A minibinder for Alcaligenes lipoate-protein ligase

The target is a lipoate-protein ligase from Alcaligenes, or possibly one domain of it. Its site consists mostly of beta strands, with an adjoining helix and a mixture of aromatic and charged side chains.

Target sequence: MHAEYKVPGGKLVVIDLDVKDHMIEQARLSGDFFLEPPEALSLINQALQGLSVNSSAEEIAAHVSRALPKDIEMFGLDPQAIGVVVRRALA

Starting 72-residue minibinder: SEILKKRAFKKALDLMKEVKPNYKILKIELLKPDPTKYGRSYSFIFTLSKGRRVIMNIRIHYHELFNPDYNQ

Here is the predicted structure of the unmutated complex.
Amino acid sequence: MHAEYKVPGGKLVVIDLDVKDHMIEQARLSGDFFLEPPEALSLINQALQGLSVNSSAEEIAAHVSRALPKDIEMFGLDPQAIGVVVRRALA
Amino acid sequence: SEILKKRAFKKALDLMKEVKPNYKILKIELLKPDPTKYGRSYSFIFTLSKGRRVIMNIRIHYHELFNPDYNQ
């Protein structure tokens, strides 16, 4: 499953999903963005694993936000943009 | 291809100058590219001054090779 989202005022966010048994089995986030520290990317992908295919964009965003340390920095994306692009890939 | 990699590197440098203009770039590491249906995804790990490390992801669409902006 694949989707792209051009964030208003931001950058391109791209998601690739493998779905099994109505849950996200694997997720790969890409696009044009900056993350600090580098480990934040794998944490985002890991946070998406196991989410229900029926999750709303807002639920996905909240889950990602809770899974990330508070001291991370993101440019070009945010948890809301991740929620949108993942919901698009699942639709 | 080497053309896509060079374009991704240029975009990564431009974005780094935009986001972290007051940091020196000490090291750049390219992770294994992740090919996608319509392009390639390149991840660069930048080691910066003051002990900072960042990951920069840049996606290049295959259609960018045919875009007139790359010939100007």

The binder's fourth strand pairs with the target backbone at Gly31, Phe33 and Leu35, while its first helix lies against target Phe34 and Phe75. All structures and outcomes here are computed, not measured. Each design is made from and compared with the current lead, initially the starting sequence.

The first design changes binder Val54 to Gly, and predicted binding moves sharply upward. Valine, on the fourth strand, rests against target Phe34 and Glu36, whereas glycine only grazes the stretch from Phe34 to Pro38. Removing the side chain may let the paired strands settle together. This becomes the current lead.

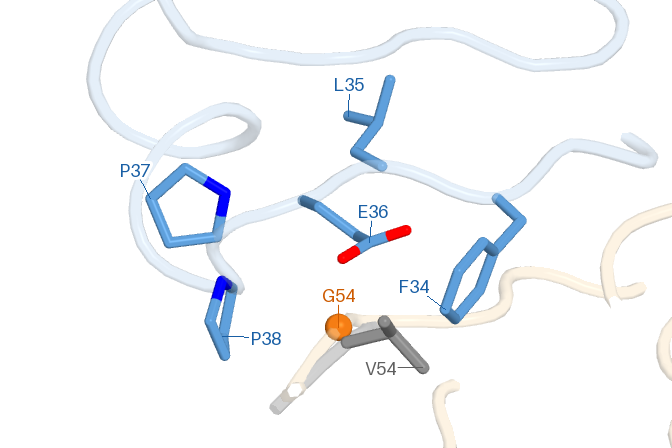
Val54 to Gly beside target Phe34 through Pro38, with the old side chain gray, the new orange and target residues blue. Throughout, dashed lines are the polar contacts of just the one model drawn; the text goes by what most predictions agree on, which may be fewer bonds.

Binder Met56 to Val probably makes no real difference to computed affinity. Both side chains reach target Phe34 from the fourth strand, so a smaller hydrophobic group seems sufficient. The lead keeps methionine.

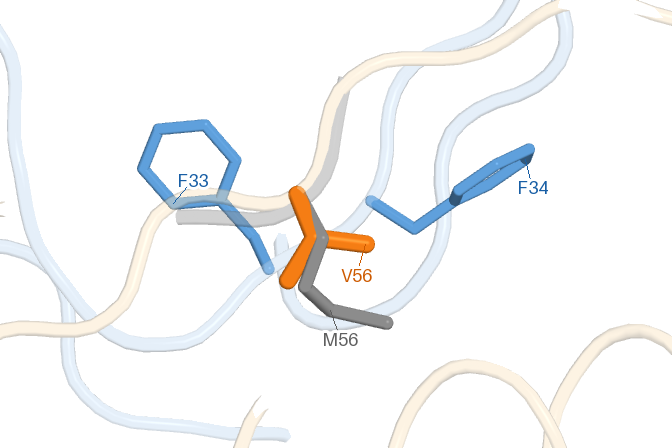
Met56 to Val, with target Phe33 and Phe34.

The next design combines binder Asp34 to Val, Arg52 to Lys, Gly54 to Val and His61 to Arg, and the model suggests far lower affinity. Lys52 keeps the salt bridge to target Glu36 but not to Glu73, and position 61 loses its hydrogen bond to target Glu4. Restoring Val54 reverses the earlier gain and could suffice to explain the fall.

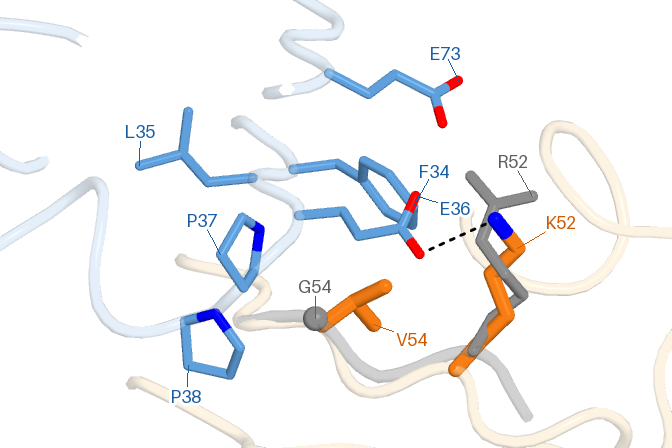
Gly54 to Val and Arg52 to Lys, with target Phe34, Glu36 and Glu73.

With binder Met16 to Leu, Gly54 to Val, His61 to Lys and Asn67 to Gly, the predicted direction is steeply downward. Leu16 scarcely reaches target Phe34, Lys61 forms a salt bridge with target Glu4, and loop position 67 has no lasting contact either way. Val54, again against target Phe34 and Glu36, is the likeliest cause.

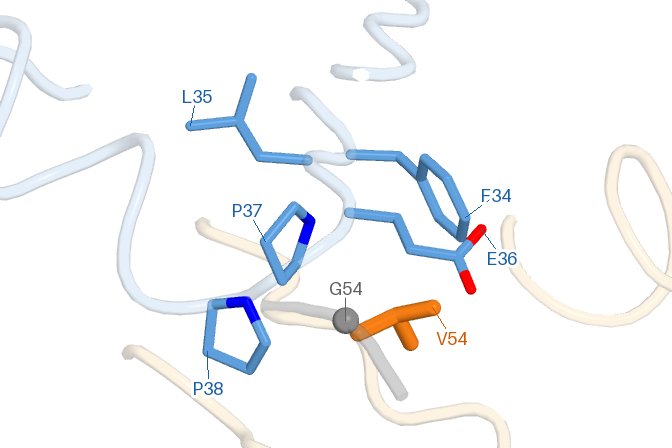
Gly54 to Val, with target Phe34 through Pro38.

Binder Asp34 to Asn reads as probably neutral for predicted affinity. The aspartate, on the second strand, only brushes target Arg28, and asparagine has no stable partner, so the charge apparently contributes little. The lead stands.

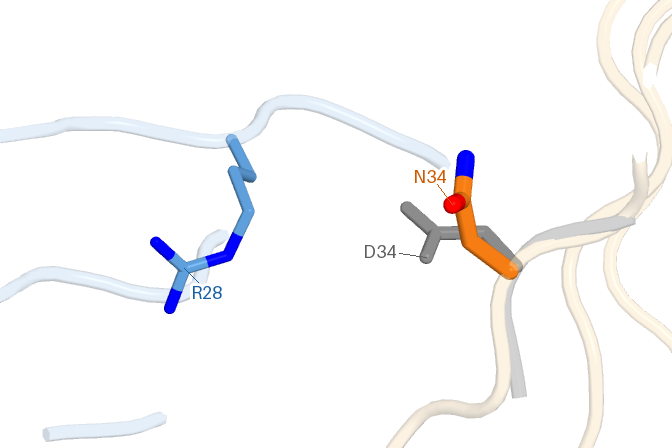
Asp34 to Asn, with target Arg28.

The model suggests that binder Leu15 to Phe, Arg52 to Leu, Gly54 to Pro and Ile55 to Gln together lower affinity. The binder shifts, and Phe15 in the helix touches target Lys11, Phe34 and Phe75 as well as Phe33. However, position 52 loses its salt bridges, and position 55 loses its packing and its backbone hydrogen bond to target Leu35. Proline suits strands poorly and may disturb the pairing, though its effect is not isolated.

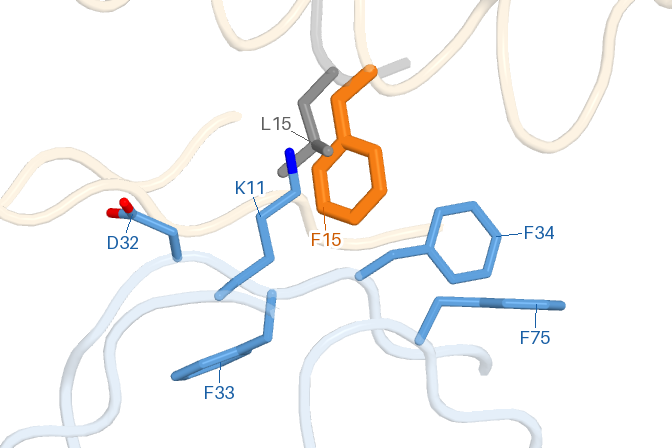
Leu15 to Phe, with target Lys11, Phe33, Phe34 and Phe75.

Binder Lys20 to Phe sends predicted binding sharply downward. From the loop after the helix, lysine lays its hydrocarbon stem on target Phe34 and Phe75 and pairs its charge with Glu36 and Glu73. The variant cannot be placed reliably on the target. A ring offers packing but no charge, which suggests that the salt bridges matter.

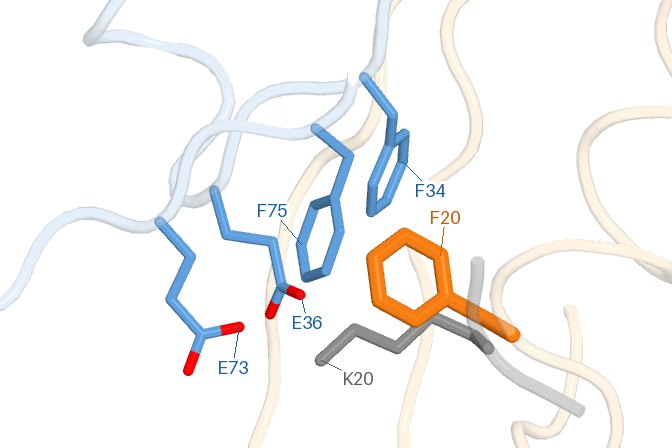
Lys20 to Phe, overlaid on the earlier pose, with target Phe34, Glu36, Glu73 and Phe75.

For binder Ile58 to Val, the likely reading is no real change in computed affinity. The hydrogen bond to target Gly31 runs between backbones and survives the shorter side chain. The lead retains isoleucine.

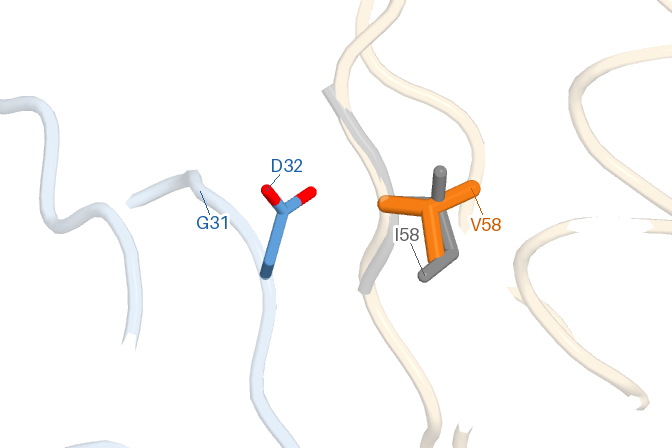
Ile58 to Val, with target Gly31 and Asp32.

Binder Asp34 to Tyr leaves modelled affinity higher than before. In place of a marginal contact with target Arg28, the longer side chain hydrogen-bonds to the backbone of target Leu29. Binder Lys37 also meets target His2, and these additions appear to outweigh lost contacts with target Leu12 and Glu4. The current lead now carries Tyr34 and Gly54.

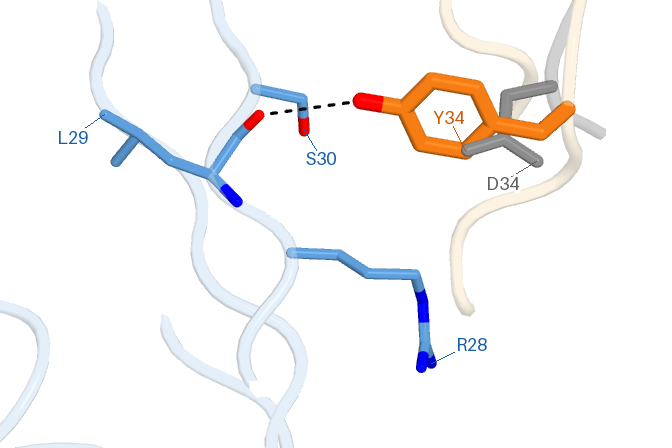
Asp34 to Tyr, with target Arg28, Leu29 and Ser30.

Combining binder Val19 to Phe, Lys20 to Val, Thr36 to Lys and Asn57 to Val drives predicted binding far down. No dependable arrangement emerges. In the lead, Val19 sits against target Phe34 and Phe75, and the Asn57 side chain hydrogen-bonds to the backbone of target Gly31. Losing that bond and the Lys20 charge could both hurt, but the effects cannot be separated.

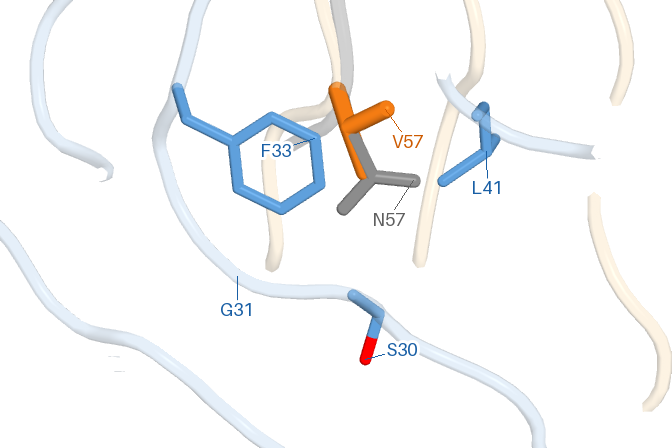
Asn57 to Val, with target Ser30, Gly31 and Phe33.

Binder Lys37 to Leu probably brings a large loss in predicted affinity. This loop residue gives up its contact with target His2, the binder moves, and the helix loses contacts with target Lys11, Phe33 and Phe34. Lysine may help set the binder's orientation, although its own modest contact hardly explains so large an effect.

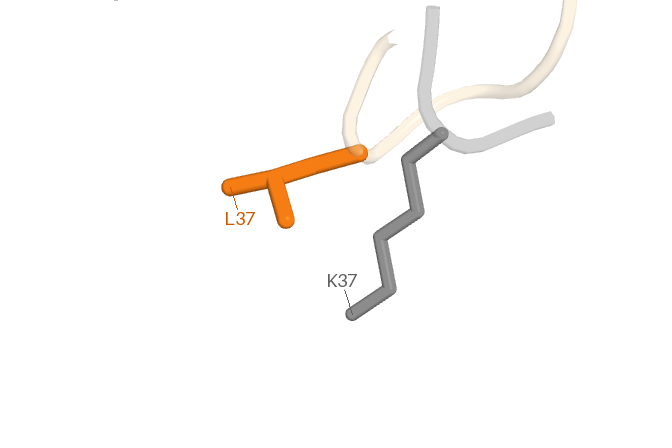
Lys37 to Leu, with the old binder overlaid on the new pose.

The model suggests that binder Ile45 to Val, Leu48 to Val, Arg53 to Lys and Ile58 to Lys leave affinity much lower. In the lead, Ile45 and Leu48 lightly touch target Pro38 and Phe34 respectively, Arg53 leans on Pro38, and Ile58 pairs with target Gly31. A charge at position 58 may be hard to accommodate, but the variant's placement is too uncertain to show a cause.

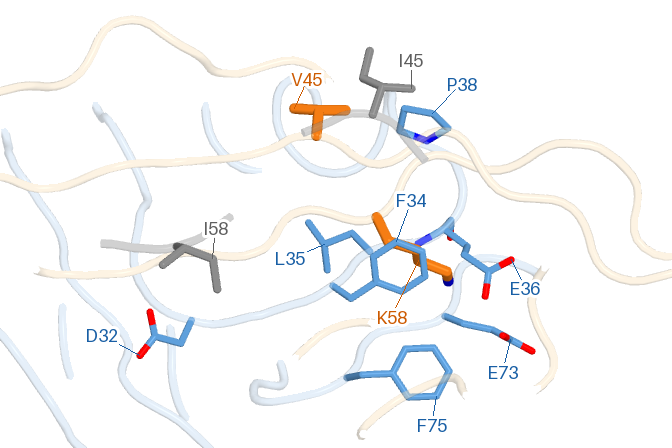
Ile58 to Lys and Ile45 to Val, overlaid on the earlier pose, with target Asp32, Phe34 and Pro38.

Binder Met16 to Leu moves predicted binding in neither direction. Leucine preserves this helix position's contact with target Phe34, as suits an exchange of similar hydrophobic groups. It is not carried forward.

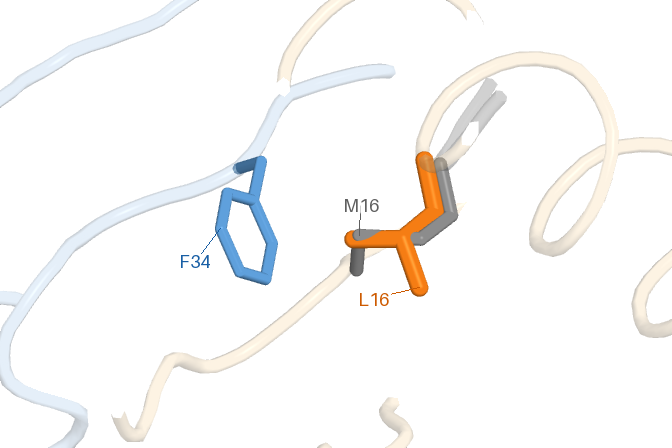
Met16 to Leu, with target Phe34.

Binder Lys20 to Asn, Thr36 to Tyr, Gly54 to Met and Ile55 to Val together read as a probable large loss in computed affinity. The model finds no convincing complex. The set removes the charge facing target Glu36 and Glu73, fills position 54, and shortens a side chain that reaches target Leu35, Pro38 and Leu41. Any of these could contribute.

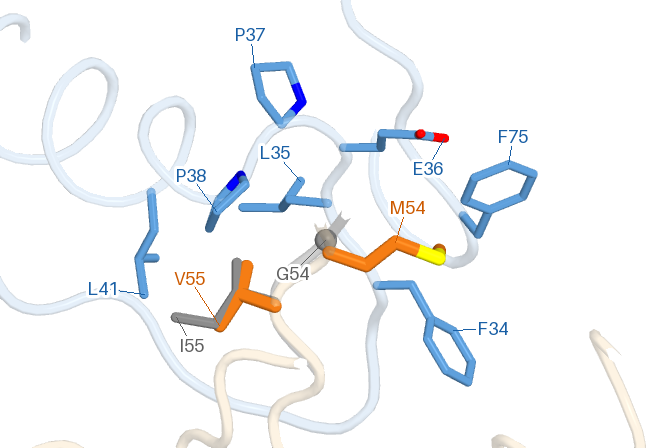
Ile55 to Val and Gly54 to Met, with target Phe34, Leu35, Pro38 and Leu41.

After binder Leu15 to Pro, Tyr38 to Trp, Ser41 to Lys and Leu48 to Ile, modelled affinity is far lower. In the lead, Leu15 meets target Phe33, Tyr38 meets target His2, and Ser41 lies near target Ser30. The variant has no trustworthy position. Proline may break the helix, but the other replacements remain suspects too.

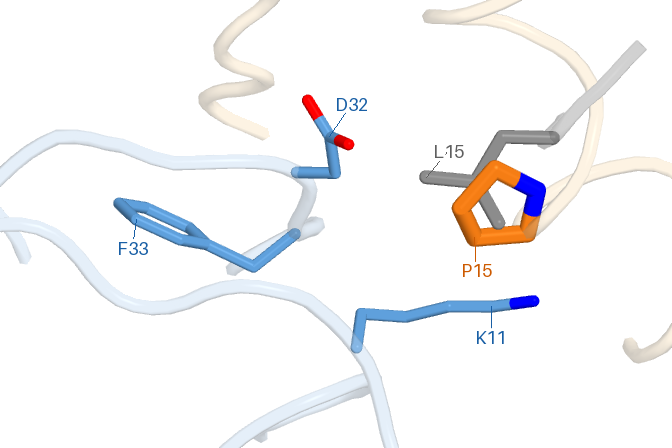
Leu15 to Pro, overlaid on the earlier pose, with target Lys11, Asp32 and Phe33.

For binder Tyr34 to Val, Ile55 to Leu, Met56 to Val and Arg59 to His, the predicted direction is upward. Leu55 still covers target Pro38 and Leu41, Val56 still meets target Phe34, and His59 keeps the backbone bonds to target Gly31 and Asp32. The tyrosine's bond to target Leu29 and the arginine's salt bridge to target Glu4 disappear. Meanwhile, binder Ser41 and Asn57 gain hydrogen bonds to target Ser30, and binder His61 regains one to Glu4. A better overall fit is plausible, though no single replacement can take the credit. All four pass into the current lead.

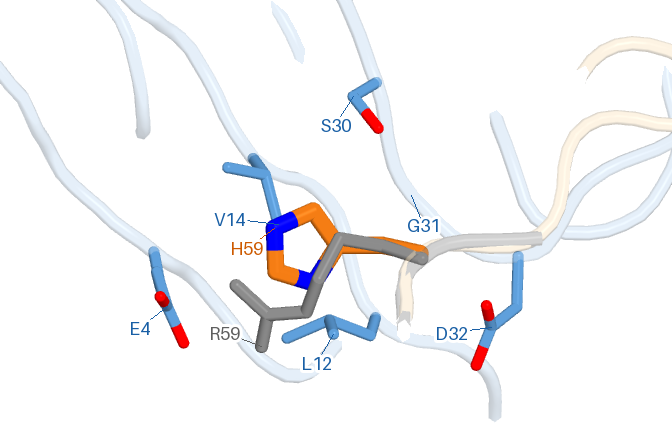
Arg59 to His, with target Glu4, Val14, Gly31 and Asp32.

Binder Gly54 to Trp probably means a loss in predicted affinity. The ring lies on target Phe34 and Glu36, and binder Lys20 loses its salt bridge to that glutamate. As with valine, added contact here seems to cost more than it returns, and glycine stays.

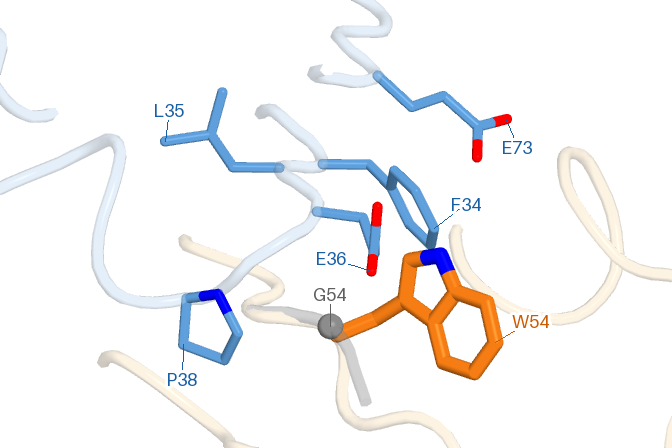
Gly54 to Trp, with target Phe34, Glu36 and Glu73.

The model suggests that binder Glu18 to Gln leaves affinity about where it was. This helix position loses its salt bridge to target Lys11 but still rests on target Phe75, so the charge pair appears dispensable. The lead is unchanged.

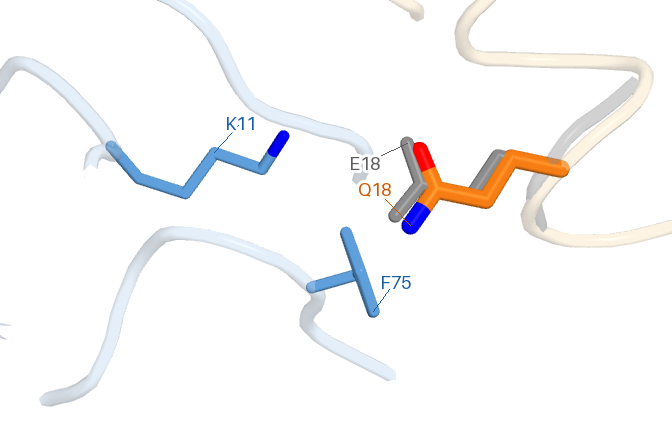
Glu18 to Gln, with target Lys11 and Phe75.

The best design overall carries Asp34 to Val, Val54 to Gly, Ile55 to Leu, Met56 to Val and Arg59 to His. Its interface is modelled with confidence, and it is predicted to bind far better than the start.

Its sequence: SEILKKRAFKKALDLMKEVKPNYKILKIELLKPVPTKYGRSYSFIFTLSKGRRGLVNIHIHYHELFNPDYNQ

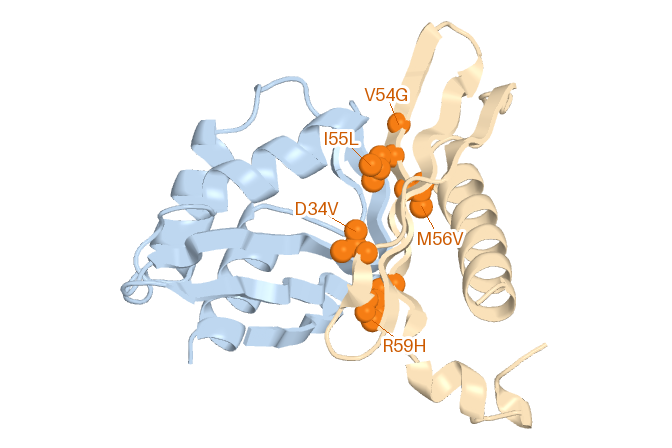
The final complex, with the target pale blue, the binder pale orange and side chains that differ from the start as orange spheres.

The predictions favor a binder whose strand pairs with the target backbone from Gly31 to Leu35, using binder positions 55, 57, 58 and 59. Along that strand they favor glycine at 54, leucine or isoleucine at 55 for target Pro38 and Leu41, and valine or methionine at 56 for target Phe34. The best design also keeps polar Ser41 and Asn57 beside target Ser30, and hydrophobic helix residues at 15, 16 and 19 over target Phe33, Phe34 and Phe75.

Around this core, the favored designs present Lys20 and Arg52 to target Glu36 and Glu73, and Lys37 to target His2. Binder position 34 accepts varied side chains, and 16, 18 and 58 accept conservative replacements. The predictions argue against a side chain at 54, against hydrophobic replacements for Lys20 or Lys37 and, less certainly, against proline in the helix or the pairing strand.